Interviewer: The target is a bacterial SUI1 domain-containing protein, and the binder is an antibody Fv.

Target: MNNSRLVWSSDGGDLRKKRAGGTSTVDESTLQLKVRRLTSGKGRTVIEITGLPRNKSWCKDLASQLKKGLGTGGAYKDDFIEIHGEKLEQVTSMLDDRSLKWKKTGG

Starting binder: VH: QVQLPESGPRLVKPSETLSLTCSVSGESISSSYVFWTWIRQHPGKGLEWIGNINSAGNTWYSPSLKTRLTISIDTSKNQFYLRLNSATAADTAVYYCARGSPVIIGGLLVGHIMDVWGQGTTVTVSS VL: DIVMTQSPLSLPVTPGEPASISCRSSQSLVNPFGVNRLDWYLQKPGQSPQLLIYLASNRFSGVPDRFSGSGSGTYFTLKISRVEAEDVGVYYCMQSRGRPLTFGQGTKVEIK

Where is the site?

Designer: It spans the target's helices around G69 and Q90 to R98, plus loops at E28 and S99 to K101. Each chain is numbered sequentially. Every structure and outcome here is a computed prediction, unchecked by experiment.

Interviewer: Take heavy-chain T59→A/I105→L. In CDR-H2, T59 hydrogen-bonds through its backbone to target K101; in CDR-H3, I105 has no steady contact. Is predicted binding better or worse?

Designer: Better, so this design becomes the incumbent. A59 keeps the backbone bond, and L105 grazes target L6. The pose shifts, adding hydrogen bonds from heavy-chain Y33 to target Q65 and light-chain R99 to target D96's backbone. These may explain the gain, though neither mutation is isolated.

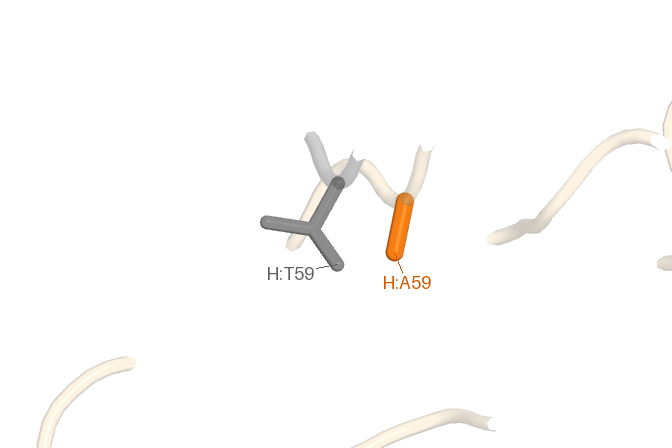
Heavy-chain T59→A, with no target residue near enough to draw; close-ups show old side chains gray, new ones orange and target residues blue. These views use one predicted model apiece and draw its polar contacts as dashes; only those that persist from model to model count as bonds in the text.

Interviewer: Heavy-chain V110, in CDR-H3, brushes target D97. What would you anticipate from V110→F?

Designer: A predicted decline. F110 finds no steady contact, and heavy-chain A56 loses its packing on target E28. The ring may be too bulky for this loop.

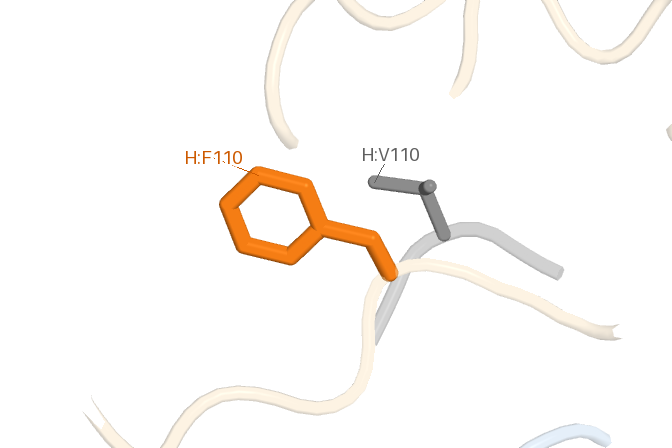
Heavy-chain V110→F, with no target residue near enough to draw.

Interviewer: Heavy-chain N58 touches target S29 and hydrogen-bonds to target S99's backbone; heavy-chain S101 has no steady contact. Does N58→S/S101→K reduce binding?

Designer: No, predicted binding rises, and both mutations carry forward. S58 keeps the bond and rests against target E28, which gains hydrogen bonds with heavy-chain N54 and A56. The new lysine makes no steady contact. Serine's smaller size may let CDR-H2 settle closer, but the credit can't be divided.

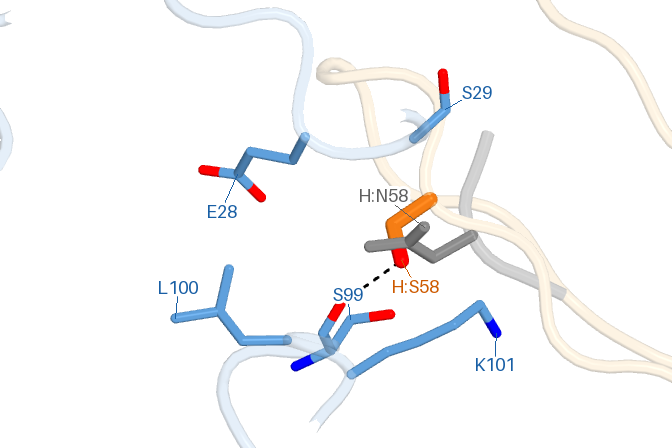
Heavy-chain N58→S with target E28, S29 and S99 to K101.

Interviewer: Heavy-chain R99 has no steady contact, while light-chain P32, in CDR-L1, lies against target E89, Q90 and S93. Does heavy-chain R99→H/light-chain P32→I strengthen or weaken binding?

Designer: It's predicted to weaken it greatly. No reliable pose emerges, so contacts can't explain why. Either residue might have been supporting its loop's shape.

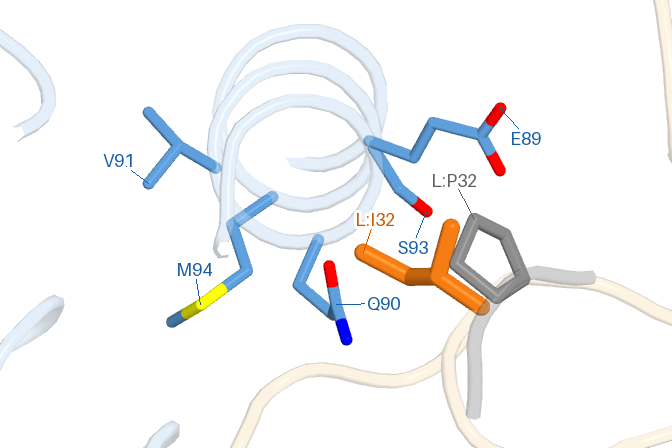
Light-chain P32→I overlaid on the earlier pose, with target E89, Q90, V91, S93 and M94.

Interviewer: Heavy-chain H112, in CDR-H3, sits against target D97. How does H112→A compare with the incumbent?

Designer: Far worse in the model. Alanine loses that contact and the pose shifts. Histidine's polar ring probably suits the aspartate and fills space that a methyl group cannot.

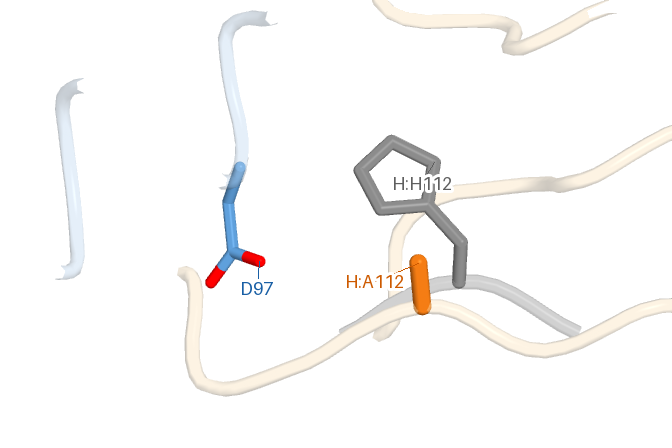
Heavy-chain H112→A with target D97.

Interviewer: What would you expect from heavy-chain I104→Y/light-chain P32→Y? I104 has no steady contact here, and P32 meets target E89, Q90 and S93.

Designer: A steep predicted decline, with a different pose. Y104 contacts target S9 and G13, while Y32 meets target L70 and M94 and hydrogen-bonds to D97. These new contacts apparently don't make up for the arrangement they replace.

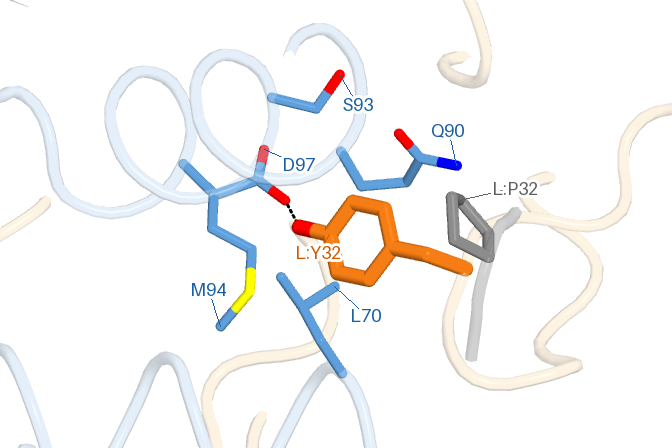
Light-chain P32→Y, with the old binder overlaid on the new pose, near target L70, Q90, S93, M94 and D97.

Interviewer: Heavy-chain G57, in CDR-H2, only skims target S29. Does G57→T reduce binding?

Designer: Yes, the predicted drop is large, and no pose is dependable. The turn may need glycine's backbone freedom, or lack room for a side chain.

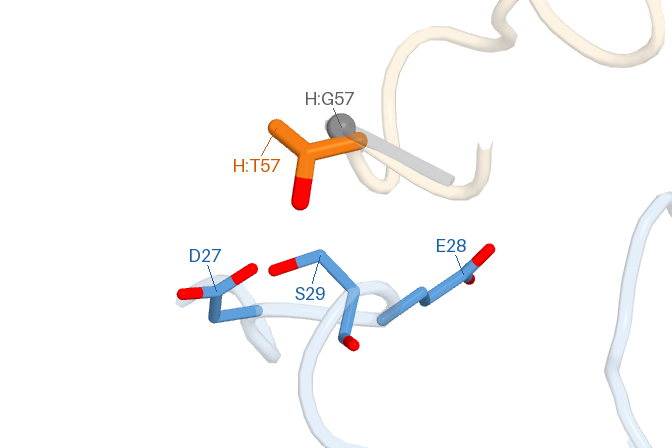
Heavy-chain G57→T overlaid on the earlier pose, with target D27, E28 and S29.

Interviewer: Heavy-chain A59 has its backbone bond to target K101, and light-chain P32 its contacts around target Q90. Is heavy-chain A59→T/light-chain P32→F predicted to strengthen or weaken binding?

Designer: To weaken it sharply. F32 meets target L70 and Q90, and hydrogen bonds to target K101, Q65 and E28 disappear. Threonine made the K101 bond in the starting design, so I suspect the ring displaces the binder.

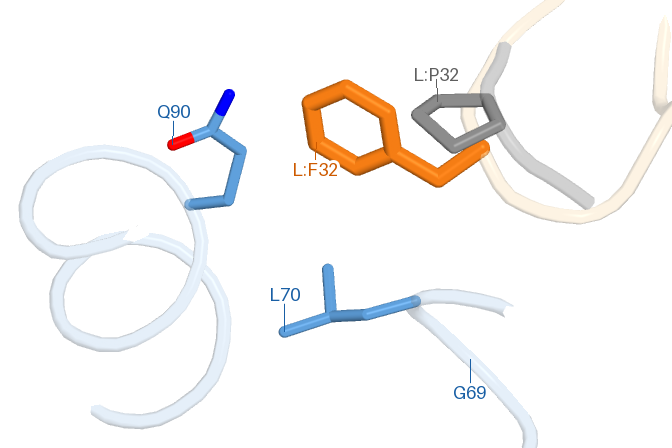
Light-chain P32→F, with the old binder overlaid on the new pose, near target G69, L70 and Q90.

Interviewer: Heavy-chain W60, in CDR-H2, hydrogen-bonds to target S99 and leans on target K101. Is W60→F better or worse?

Designer: Far better by prediction, making it the incumbent. F60 gives up the hydrogen bond and lies against both residues. The smaller ring likely fits more snugly beside the serine and the lysine's hydrocarbon stem.

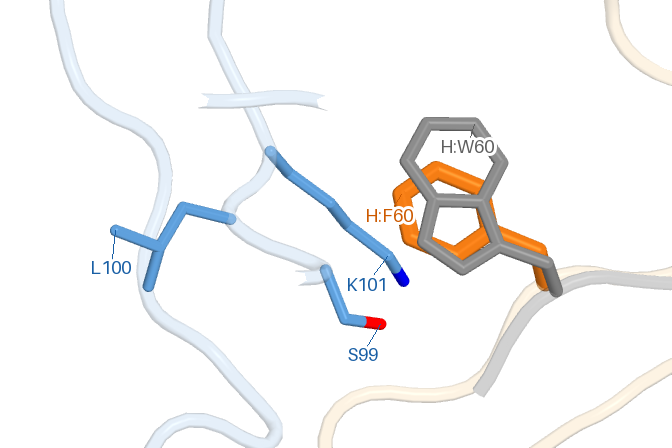
Heavy-chain W60→F with target S99, L100 and K101.

Interviewer: Neither heavy-chain S31, in CDR-H1, nor I113, in CDR-H3, steadily touches the target. What do you anticipate from S31→E/I113→A?

Designer: A large predicted decline. E31 grazes target S9, A113 stays out of contact, and hydrogen bonds to target Q65 and E28 are lost. The added charge or lost internal packing could be responsible.

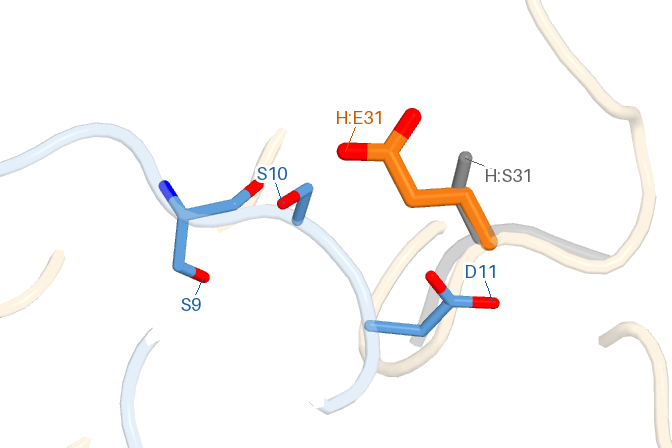
Heavy-chain S31→E, with the old binder overlaid on the new pose, near target S9, S10 and D11.

Interviewer: Heavy-chain F60 covers target S99 and K101, and light-chain P32 still meets target E89, Q90 and S93. Does heavy-chain F60→W/light-chain P32→F reduce binding?

Designer: Yes, severely, in the model. W60 moves to target D96 and F32 to target L70 and Q90. The Q65 and E28 bonds vanish, as they did with F32 before. That suggests a shared cause, though restoring tryptophan probably costs something too.

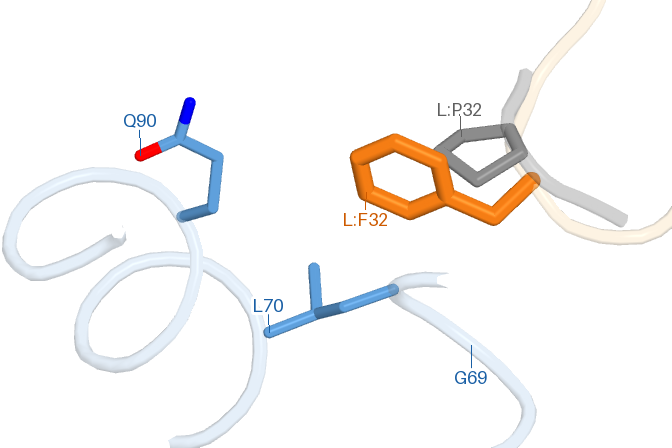
Light-chain P32→F, with the old binder overlaid on the new pose, near target G69, L70 and Q90.

Interviewer: Heavy-chain G57 skims target E28 and S29; its neighbor S58 touches E28 and bonds to target S99's backbone. Which way does G57→L/S58→A move binding?

Designer: It's predicted to weaken it greatly. In a different pose, L57 has no steady contact and A58 meets target D96. Losing both the flexible glycine and serine's hydroxyl plausibly unseats CDR-H2.

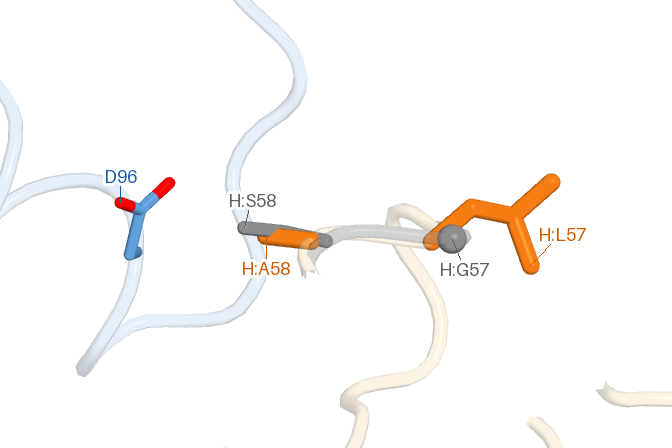
Heavy-chain G57→L/S58→A, with the old binder overlaid on the new pose, near target D96.

Interviewer: Heavy-chain F60 rests on target S99 and K101, and heavy-chain H112 on target D97. Would F60→L/H112→R bind better or worse?

Designer: Much worse, the prediction says. Without a trustworthy pose, there are no contacts to interpret. Both positions lose a flat ring, and either loss could matter.

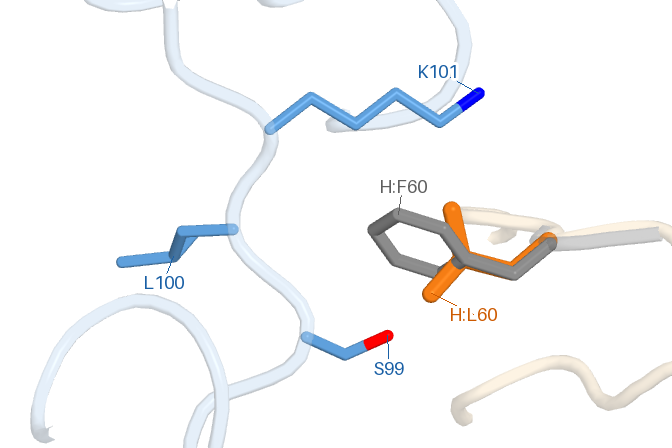
Heavy-chain F60→L overlaid on the earlier pose, with target S99, L100 and K101.

Interviewer: Heavy-chain V110 has no steady contact in this incumbent. What would you expect from V110→I?

Designer: Essentially no predicted change, so valine stays. I110 brushes target D97, and heavy-chain Y33 picks up target L15. One extra carbon seems tolerable where phenylalanine was costly.

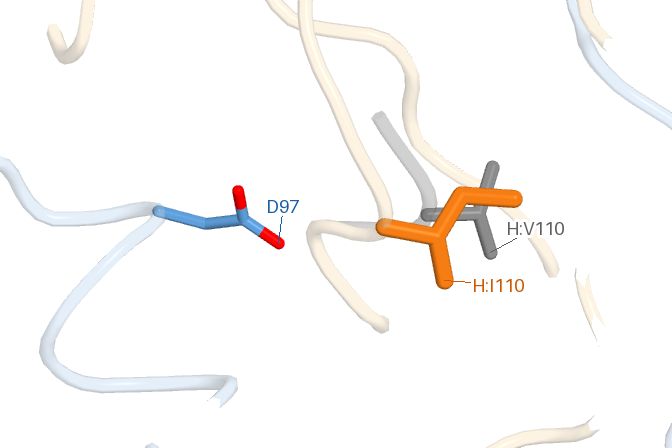
Heavy-chain V110→I, with the old binder overlaid on the new pose, near target D97.

Interviewer: Heavy-chain S30, in CDR-H1, has no steady contact, and G57 lightly touches target E28 and S29. Does S30→N/G57→I reduce binding?

Designer: Yes, predicted binding falls steeply, with no convincing pose. N30's role is unresolved, but the result fits the other designs that replace this glycine.

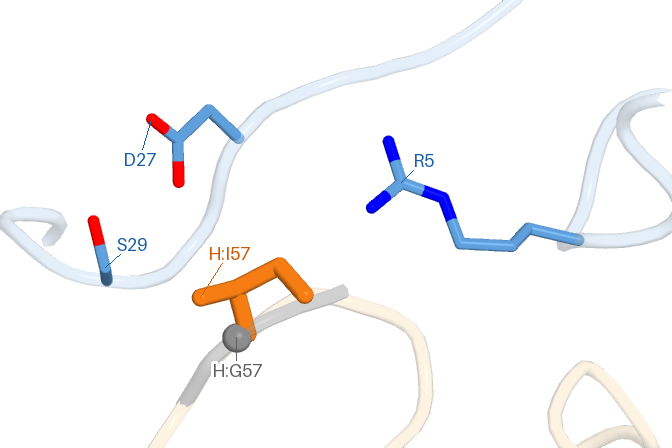
Heavy-chain G57→I overlaid on the earlier pose, with target R5, D27 and S29.

Interviewer: Heavy-chain Y33 hydrogen-bonds to target Q65 and touches target R98, while heavy-chain L108 lies on target G69. Does Y33→W/L108→Q strengthen or weaken binding?

Designer: Neither; predicted binding stays about level, and the incumbent remains. W33 rests against target K18 and Q65, Q108 just grazes G69, and heavy-chain L109 gains target R98. New packing may offset the lost hydrogen bond.

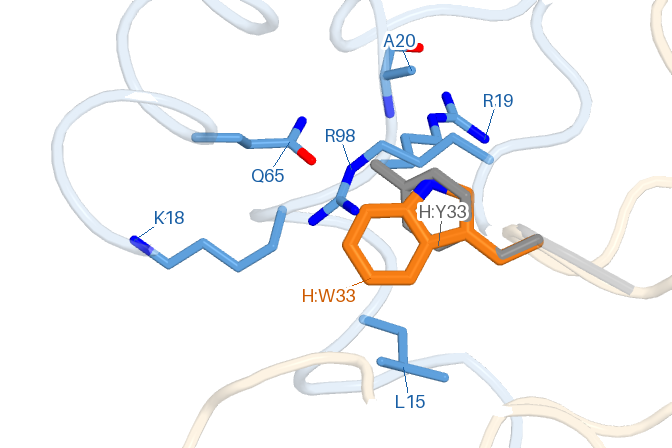
Heavy-chain Y33→W, with the old binder overlaid on the new pose, near target L15, K18, R19, A20, Q65 and R98.

Interviewer: Light-chain N31 brushes target S93, and light-chain F33 covers target L70, Q90 and M94. Is N31→L/F33→T better or worse?

Designer: Worse, as modelled. The pose changes, leaving L31 without steady contact and T33 skimming target K68 and G69. Threonine is probably too small and polar for the L70 and M94 patch, though L31 may contribute.

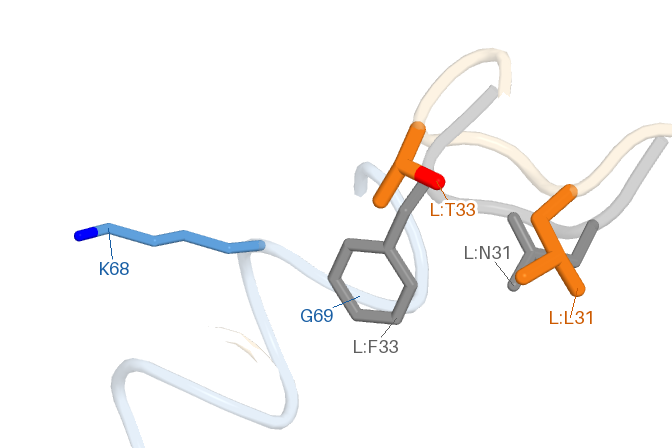
Light-chain N31→L/F33→T, with the old binder overlaid on the new pose, near target K68 and G69.

Interviewer: Which design is best overall?

Designer: The one with heavy-chain N58→S/T59→A/W60→F/S101→K/I105→L and the original light chain. It has a confidently modelled interface and is predicted to bind far better than the start.

Final binder: VH: QVQLPESGPRLVKPSETLSLTCSVSGESISSSYVFWTWIRQHPGKGLEWIGNINSAGSAFYSPSLKTRLTISIDTSKNQFYLRLNSATAADTAVYYCARGKPVILGGLLVGHIMDVWGQGTTVTVSS VL: DIVMTQSPLSLPVTPGEPASISCRSSQSLVNPFGVNRLDWYLQKPGQSPQLLIYLASNRFSGVPDRFSGSGSGTYFTLKISRVEAEDVGVYYCMQSRGRPLTFGQGTKVEIK

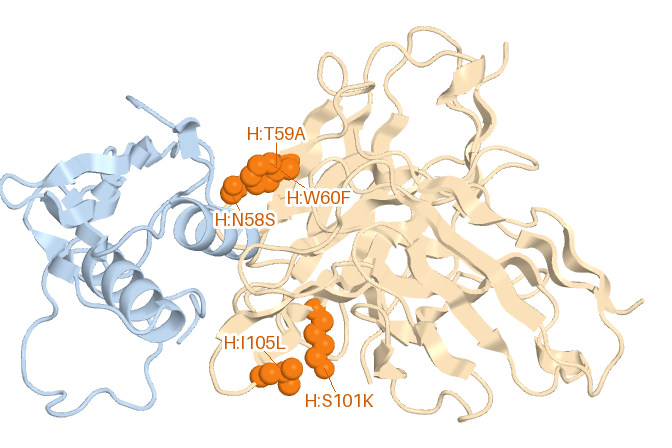
The final complex, with the target pale blue, the binder pale orange and changed side chains as orange spheres.

Interviewer: What does this target want from a binder?

Designer: The predictions favor a compact CDR-H2 against target E28 and S99 to K101. In the heavy chain, that means glycine at 57, hydrogen bonds from N54, S58 and the backbones of 56 and 59, and phenylalanine rather than tryptophan at 60. Of the improvements, only that last mutation is isolated.

On the helices, they favor heavy-chain H112 against target D97, an aromatic at heavy-chain 33 near target Q65, light-chain P32 beside target Q90, and light-chain F33 over target L70 and M94. Light-chain R37 and R99 supply salt bridges to target D97 and D96, though neither is varied.

They argue against side chains at heavy-chain 57, alanine at heavy-chain 112 and phenylalanine at heavy-chain 110. Replacing light-chain P32 also looks risky, although it only ever changes alongside another mutation.